# A nanobody against a polymerase nucleotidyl transferase domain

The surface this nanobody covered lay on a polymerase nucleotidyl transferase domain-containing protein. It comprised one face of a helix near the N-terminus and the end of a second helix with the loop that follows, a patch mixing charged and hydrophobic side chains. All structures and outcomes described here were predicted by computation, and none was measured.

Target: MNKKNKPGHKQIIQRIVEKIKNNYNPEKIILFGSYAWGNPTKDSDIDLFIVKDTDEKPGDRQISVREILDEENALFALEPLIYTPEETEKRLKLGDGFIKKIFDKGVVVYG

Starting nanobody: DVQLVESGGGLVQPGGSLRLSCAASESISSFNTVAWYRQGPGEQRELVAVIFSDDVTFYADSVKGRFTISRDNAKNMVYLLMSNLRPEDTAVYYCNRERKAPWGQGTQVTVSS

Structure prediction before any mutation:
Amino acid sequence: MNKKNKPGHKQIIQRIVEKIKNNYNPEKIILFGSYAWGNPTKDSDIDLFIVKDTDEKPGDRQISVREILDEENALFALEPLIYTPEETEKRLKLGDGFIKKIFDKGVVVYG
Amino acid sequence: DVQLVESGGGLVQPGGSLRLSCAASESISSFNTVAWYRQGPGEQRELVAVIFSDDVTFYADSVKGRFTISRDNAKNMVYLLMSNLRPEDTAVYYCNRERKAPWGQGTQVTVSS
């Protein structure tokens, strides 16, 4: 794994996080996947786990976040995953290894 | 929709400069975010530079400090000024609003002594 973050990818991730923070107002954003714990390539997804207290259906959460990021989504592979605090707690209590890994090894970028 | 046409490529010596142009076929209102990509011989297409609708720019590490993307909205043009060119910059250069098809014909840049 490279020890250095690439300046360009760090810049675009910071831009994305700021836009989500300001326009979706979530409780927490965690970077996971190859940009957090792996070796990202040009084609790697930018994986974001977003905790948002919302009544939106899961699919509508995706639409909301992707519309905020329409310019970035056109140019970068973005994979937002949006759970409510209650859904997150439930998955952790059920022993969901994927969600647990996000919280254990992901990089909290907001909240 | 908007068609983007690349031009300005050519043969240049190492250390030289070129300015590439990306011309939009329609009005500027749909021409907010533009990216330059390049594809070298036997290589995958790679992102080189972006100019977003708010004029914030992004550059691949391989070209940062040497390339400058800019926009002239009055002329429906986006430019890529390439300085201190190296042989590894040899590629077909494409401009696009997305990372996906359709792609234009591109413009060939060849850096050779």

Residues are numbered sequentially along each chain, not by an antibody scheme. At the start, the binder's Thr33, Ala35, Val50 and Arg99 lay against target Leu75. Binder Thr33 and Ser53 hydrogen-bonded to target Glu71, and binder Asp54 formed a salt bridge with target Arg15. Each round mutated the incumbent, the best binder so far.

## Round 1

After Thr33 to Arg, Val50 to Met, Thr57 to Leu and Arg99 to Met, the binder was predicted to bind more loosely. It docked differently: Arg33 formed salt bridges with target Asp45 and Asp47, Met99 met Asp45 and Glu79, and Met50 reached Phe98, which Leu57 grazed. These contacts apparently did not repay the loss of those around target Leu75. The starting design stayed.

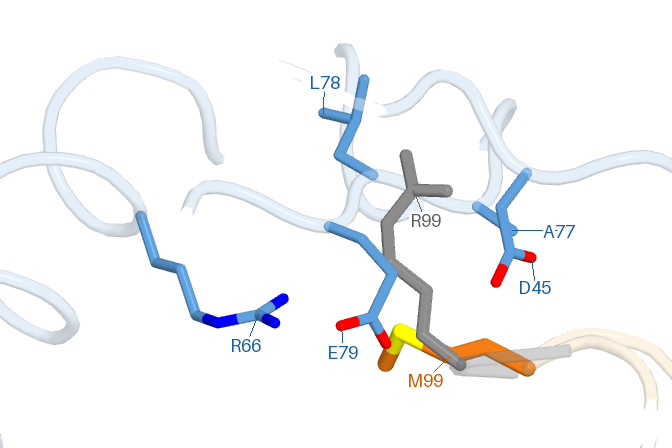
Arg99 to Met near target Asp45 and Glu79, the old binder laid onto the new pose, with old side chains gray, new ones orange and target residues blue. These views use one predicted model apiece and draw its polar contacts as dashes; the discussion ignores those that don't recur across predictions.

## Round 2

Per the model, Thr33 to Phe with Thr57 to Arg probably lowered affinity greatly. No reliable complex emerged, and the pair was dropped. Thr57 had made no lasting contact, whereas Thr33 sat against target Glu71 and Leu75, where an aromatic ring may have been too bulky.

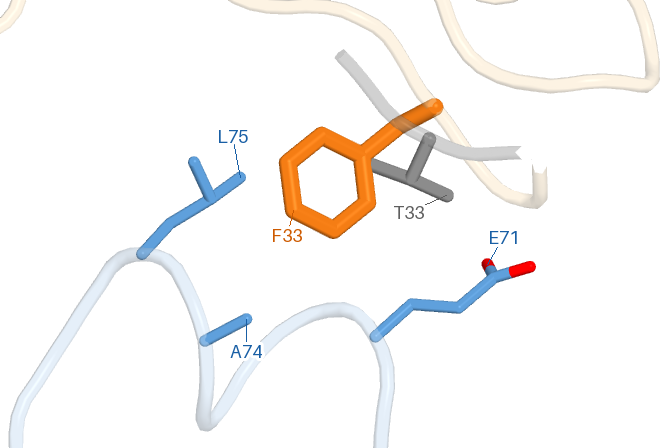
Thr33 to Phe beside target Glu71, Ala74 and Leu75.

## Round 3

Benchmarked against the incumbent, the variant with Thr33 to Val and Phe58 to Ile ranked higher for predicted binding. In CDR1, Val33 gave up the hydrogen bond to target Glu71 but rested against both Glu71 and Leu75. Valine has threonine's shape with a methyl in place of the hydroxyl, plausibly a better neighbor for leucine. In CDR2, Ile58 covered target Gln11 and Ile12 instead of Gly8 and Ile12, while binder Phe52 lost touch with Ile12. Either mutation could have supplied the gain, and both were carried forward.

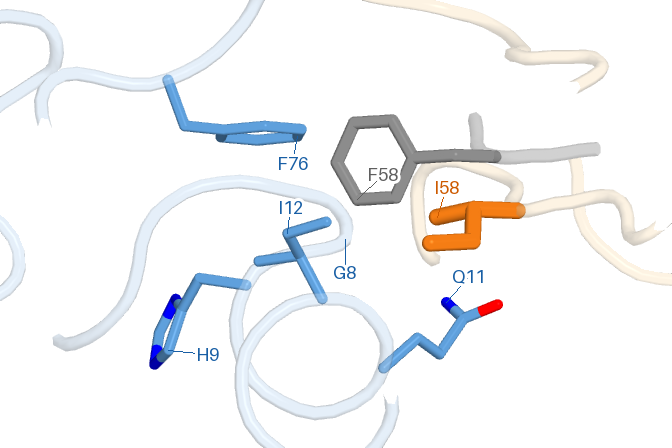
Phe58 to Ile beside target Gly8, Gln11 and Ile12.

## Round 4

Asn32 to Val, Val50 to Tyr, Ser53 to Ala and Val56 to Ile seemed to diminish predicted affinity sharply. The variant could not be placed with confidence and was discarded. Alanine lacks the hydroxyl that Ser53 offered target Glu71, and tyrosine may have crowded target Leu75, though neither effect was isolated.

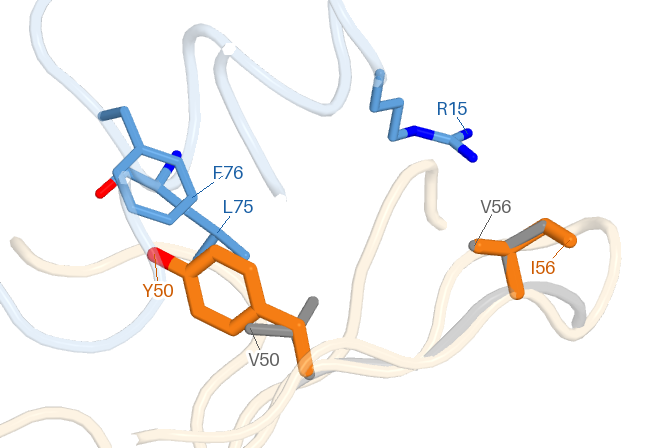
Val50 to Tyr and Val56 to Ile, laid onto the earlier pose, near target Arg15, Leu75 and Phe76.

## Round 5

After Val33, Glu98, Lys100 and Ala101 were each mutated to Gly, the binder was predicted to bind more loosely. Gly33 made a backbone hydrogen bond to target Glu71, but binder positions 33, 35 and 50 all lost contact with target Leu75. The CDR3 positions had scarcely touched the target, although glycines there may have loosened the loop. The incumbent stayed.

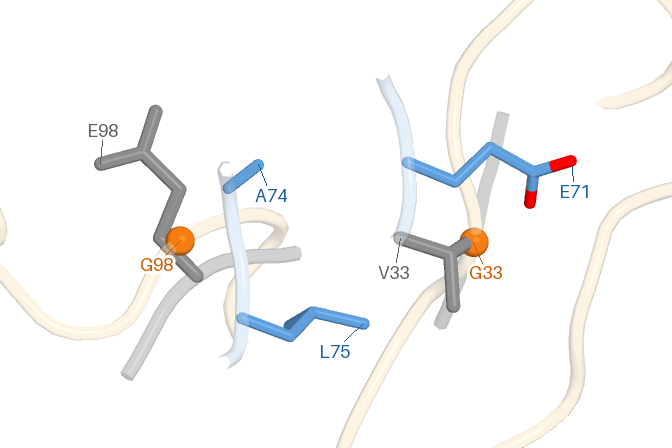
Val33 to Gly and Glu98 to Gly near target Glu71, Ala74 and Leu75.

## Round 6

Per the model, Asn32 to Phe with Val33 to Gly probably cut affinity steeply. Phe32 only brushed target Glu71, against which Asn32 had rested. Gly33 again bonded to Glu71 through its backbone, and again both it and binder Val50 lacked contact with target Leu75. The repetition suggested that a side chain at 33 helped seat that leucine. Neither mutation was kept.

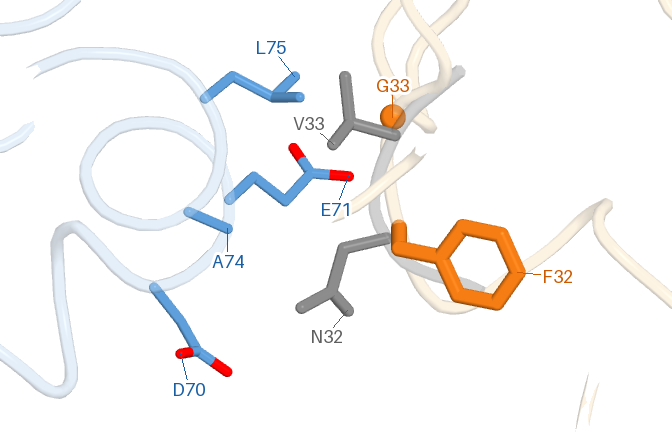
Val33 to Gly and Asn32 to Phe near target Asp70, Glu71 and Leu75.

## Round 7

Against the incumbent, the variant with Ser53 to Asn and Arg97 to Asp ranked far lower for predicted binding. It had no dependable docking and was set aside. Ser53 had held target Glu71 through backbone and side chain, a geometry the longer asparagine might not match. Arg97 had been peripheral, but reversing its charge near an acidic stretch of the target may also have hurt.

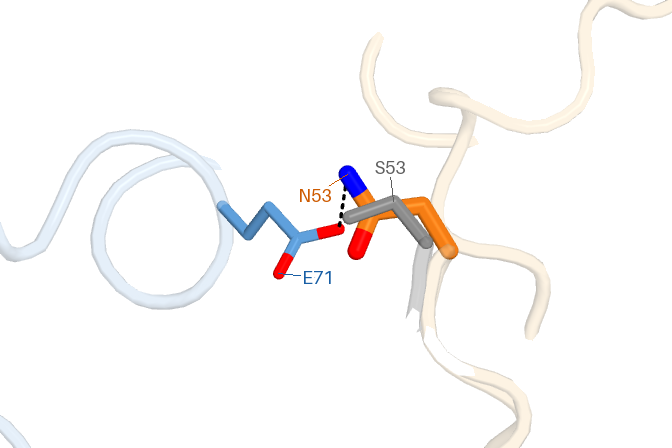
Ser53 to Asn beside target Glu71.

## Round 8

Asn32 to Ser, Ser53 to Glu, Val56 to Ile and Arg99 to Leu seemed to diminish predicted affinity severely. With no trustworthy structure, the causes could only be inferred. Glu53 would face the like charge of target Glu71, and leucine could not reproduce all of Arg99's hydrogen bonds to the backbone of target Asn73, Ala74 and Phe76. The incumbent was unchanged.

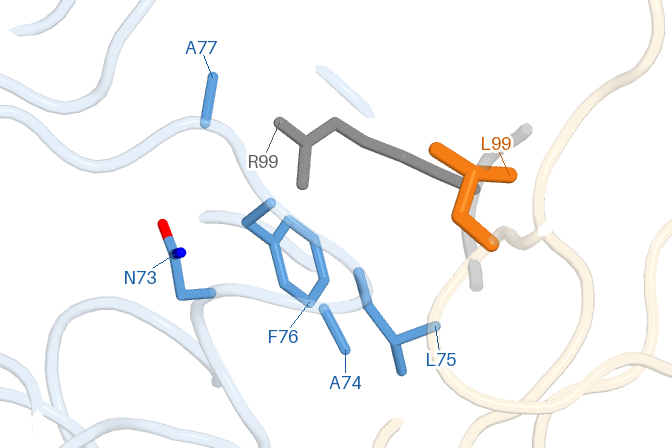
Arg99 to Leu, laid onto the earlier pose, beside target Asn73 through Ala77.

## Round 9

After Ile58 to Phe, Tyr59 to Arg, Glu98 to Tyr and Arg99 to Leu, the binder was expected to bind far more loosely. Leu99 kept the backbone hydrogen bond with target Ala74 and the contact with Leu75, but lost Asn73, Phe76 and Ala77. Arg59 lost the backbone hydrogen bond that Tyr59 had made to target Gln11. Gains elsewhere, with binder Phe58 reaching Arg15, Tyr98 meeting Ala74 and Phe52 regaining Ile12, apparently could not compensate. The set was dropped.

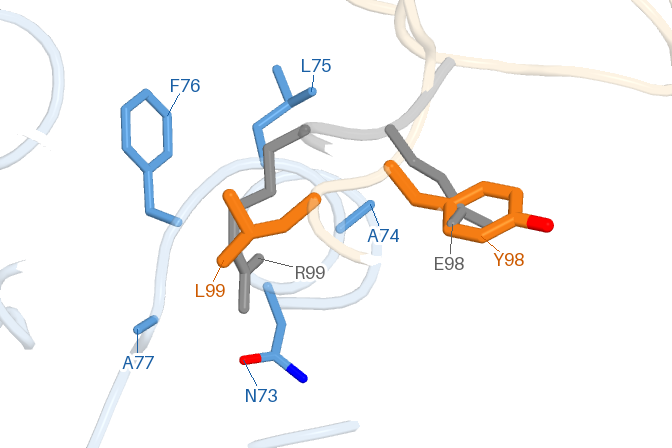
Arg99 to Leu and Glu98 to Tyr beside target Asn73 through Ala77.

## Round 10

Per the model, Phe52 to Met, Asp54 to Lys, Ile58 to Val and Glu98 to Asp probably lowered affinity greatly. The complex was left uncertain, and the incumbent stood. Lys54 would turn the salt bridge with target Arg15 into a repulsion, while Met52 removed the ring that had spanned target Arg15, Glu71 and Glu72.

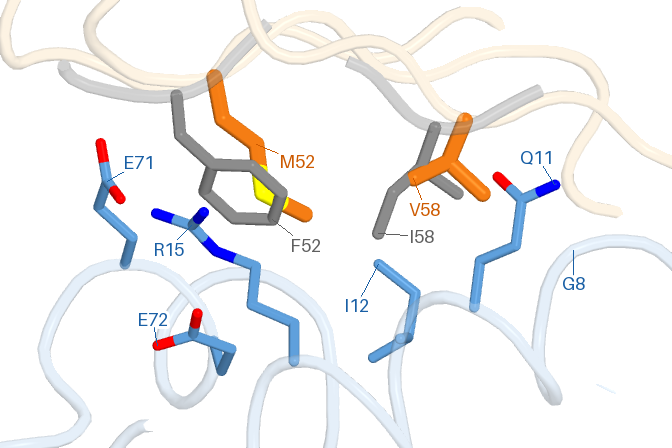
Phe52 to Met and Ile58 to Val near target Gln11, Ile12, Arg15 and Glu72.

## Round 11

Benchmarked against the incumbent, the variant with Asn32 to His, Val50 to Ile, Phe52 to Tyr and Asp54 to Thr ranked far lower for predicted binding. No convincing arrangement was found, and it was discarded. Threonine removed the charge that paired with target Arg15, and the slightly larger residues at 50 and 52 may have fitted poorly.

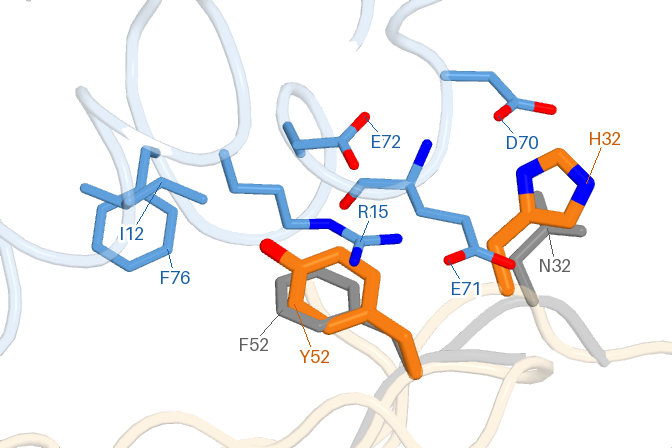
Phe52 to Tyr and Asn32 to His, laid onto the earlier pose, near target Arg15, Asp70, Glu71 and Glu72.

## Round 12

Phe31 to Leu, Asn32 to Lys, Ile58 to Leu and Glu98 to Asp seemed to enhance predicted affinity. Leu58 still covered target Gln11 and Ile12, Leu31 stayed clear of the target, and Asp98 remained marginal. Lys32 only skimmed target Asp70 and Glu71, though its positive charge may have suited them. Binder Val33 gained a backbone hydrogen bond to Glu71, while Phe52 lost contact with that residue. These small shifts did not single out a cause. All four mutations entered the incumbent.

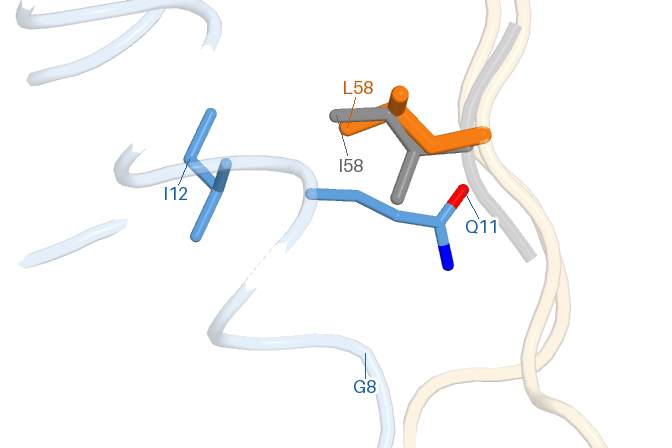
Ile58 to Leu beside target Gly8, Gln11 and Ile12.

## Round 13

After Asp54 to Asn and Asp98 to Ser, the binder was predicted to bind much more loosely. Asparagine has aspartate's size without its charge, and the salt bridge with target Arg15 dwindled to a glancing contact. Ser98 stayed at the fringe of target Ala74 and Leu75, and binder Phe52 regained Glu71, leaving the lost salt bridge the likeliest explanation. Neither mutation was kept.

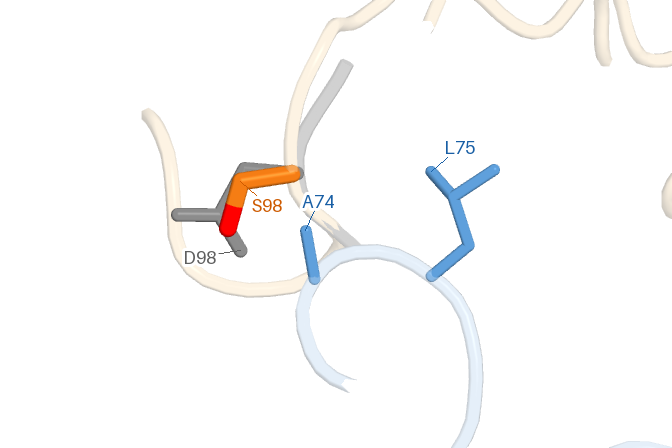
Asp98 to Ser near target Ala74 and Leu75.

## Round 14

Per the model, Asp54 to Glu with Leu58 to Val probably reduced affinity sharply. The binder shifted: Glu54 lay near the like-charged target Glu71 instead of pairing with Arg15, and Val58 made no lasting contact. Binder Val33 and Ala35 left target Leu75, despite new contacts with Asp70 and Ala74. Keeping the charge was evidently not enough, so side-chain length at 54, 58 or both seemed to matter. The incumbent stayed.

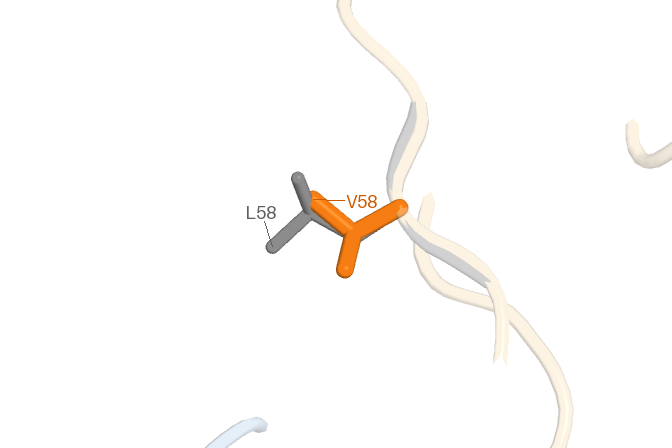
Leu58 to Val, the old binder laid onto the new pose, with no target residue close enough to draw.

## Round 15

Against the incumbent, the variant with Lys32 to Arg and Tyr59 to Phe ranked about equally for predicted binding. Arg32 formed a salt bridge with target Asp70, but the backbone hydrogen bonds from binder position 59 to Gln11 and from Val33 to Glu71 disappeared. Gain and losses may have cancelled, and the incumbent was retained.

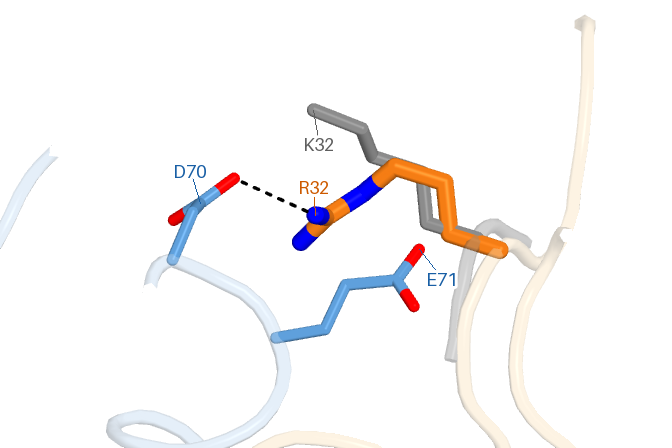
Lys32 to Arg beside target Asp70 and Glu71.

## Round 16

Lys32 to Asn, Val33 to Phe, Leu58 to Thr and Arg99 to Ser seemed to diminish predicted affinity drastically. As in round 2, a design carrying Phe33 could not be docked reliably. Serine was also too short to follow Arg99 along target Asn73 through Ala77, and threonine offered target Ile12 less hydrophobic surface. The set was dropped.

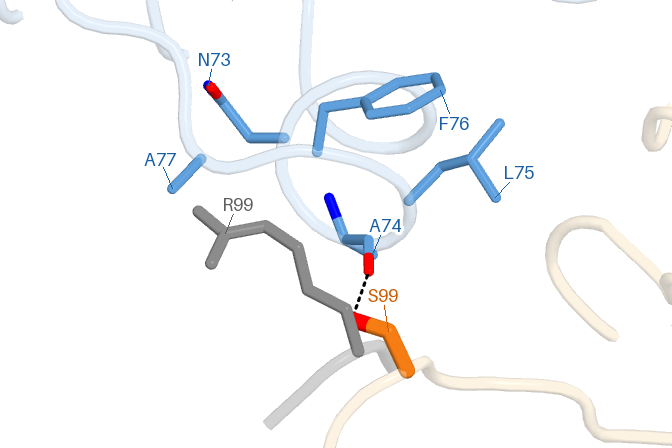
Arg99 to Ser beside target Asn73 through Ala77.

## Round 17

After Lys32 to Asn, Val33 to Ala, Leu58 to Ile and Asp98 to Gly, the binder was expected to bind more loosely. Ala33 kept the backbone bond to target Glu71 and still touched Leu75, but no longer nestled against Glu71, and binder Ala35 lost Leu75. Contacts at 58 and 98 were unchanged. Thinner packing may have contributed, as may the removal of Lys32's charge. The incumbent stayed.

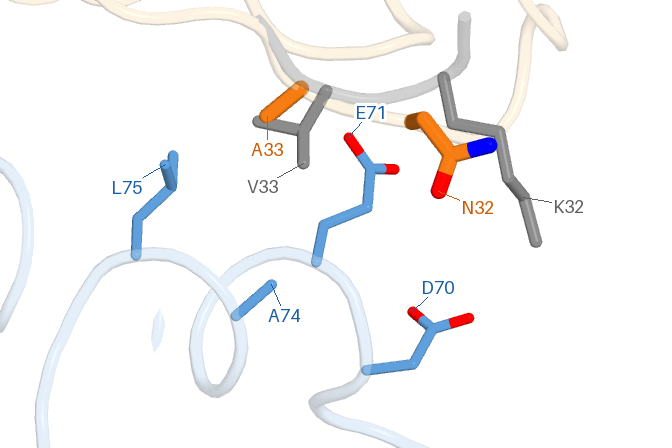
Val33 to Ala and Lys32 to Asn near target Asp70, Glu71 and Leu75.

## What the target wants from a binder

The best design was that of round 12, carrying Phe31 to Leu, Asn32 to Lys, Thr33 to Val, Phe58 to Leu and Glu98 to Asp. Its interface was confidently modelled, and it was predicted to bind far better than the start.

Final nanobody: DVQLVESGGGLVQPGGSLRLSCAASESISSLKVVAWYRQGPGEQRELVAVIFSDDVTLYADSVKGRFTISRDNAKNMVYLLMSNLRPEDTAVYYCNRDRKAPWGQGTQVTVSS

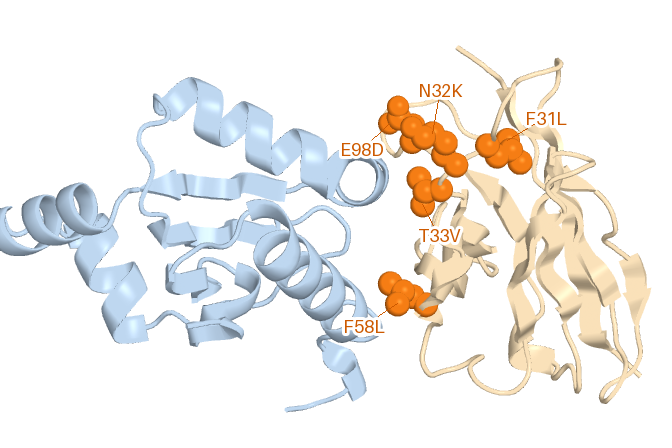
The final complex, with the target pale blue, the binder pale orange and side chains that differ from the start as orange spheres.

The predictions favored compact hydrophobic side chains around target Leu75, namely binder Val33, Ala35 and Val50, with framework Leu47 against target Phe76. They favored Arg99 running along the target backbone at Asn73 and Ala74, and the small hydroxyl of Ser53 at target Glu71. On the N-terminal helix, they favored Asp54 paired with target Arg15, Phe52 alongside, and leucine or isoleucine at 58 over target Gln11 and Ile12. Lysine or arginine suited binder position 32, near target Asp70.

Because mutations came in groups, the warnings are inferences. The predictions argued against glycine, alanine or bulky residues at binder position 33, larger residues at 50, shorter ones at 58, and replacing Phe52, Ser53, Asp54 or Arg99, even with a close chemical relative.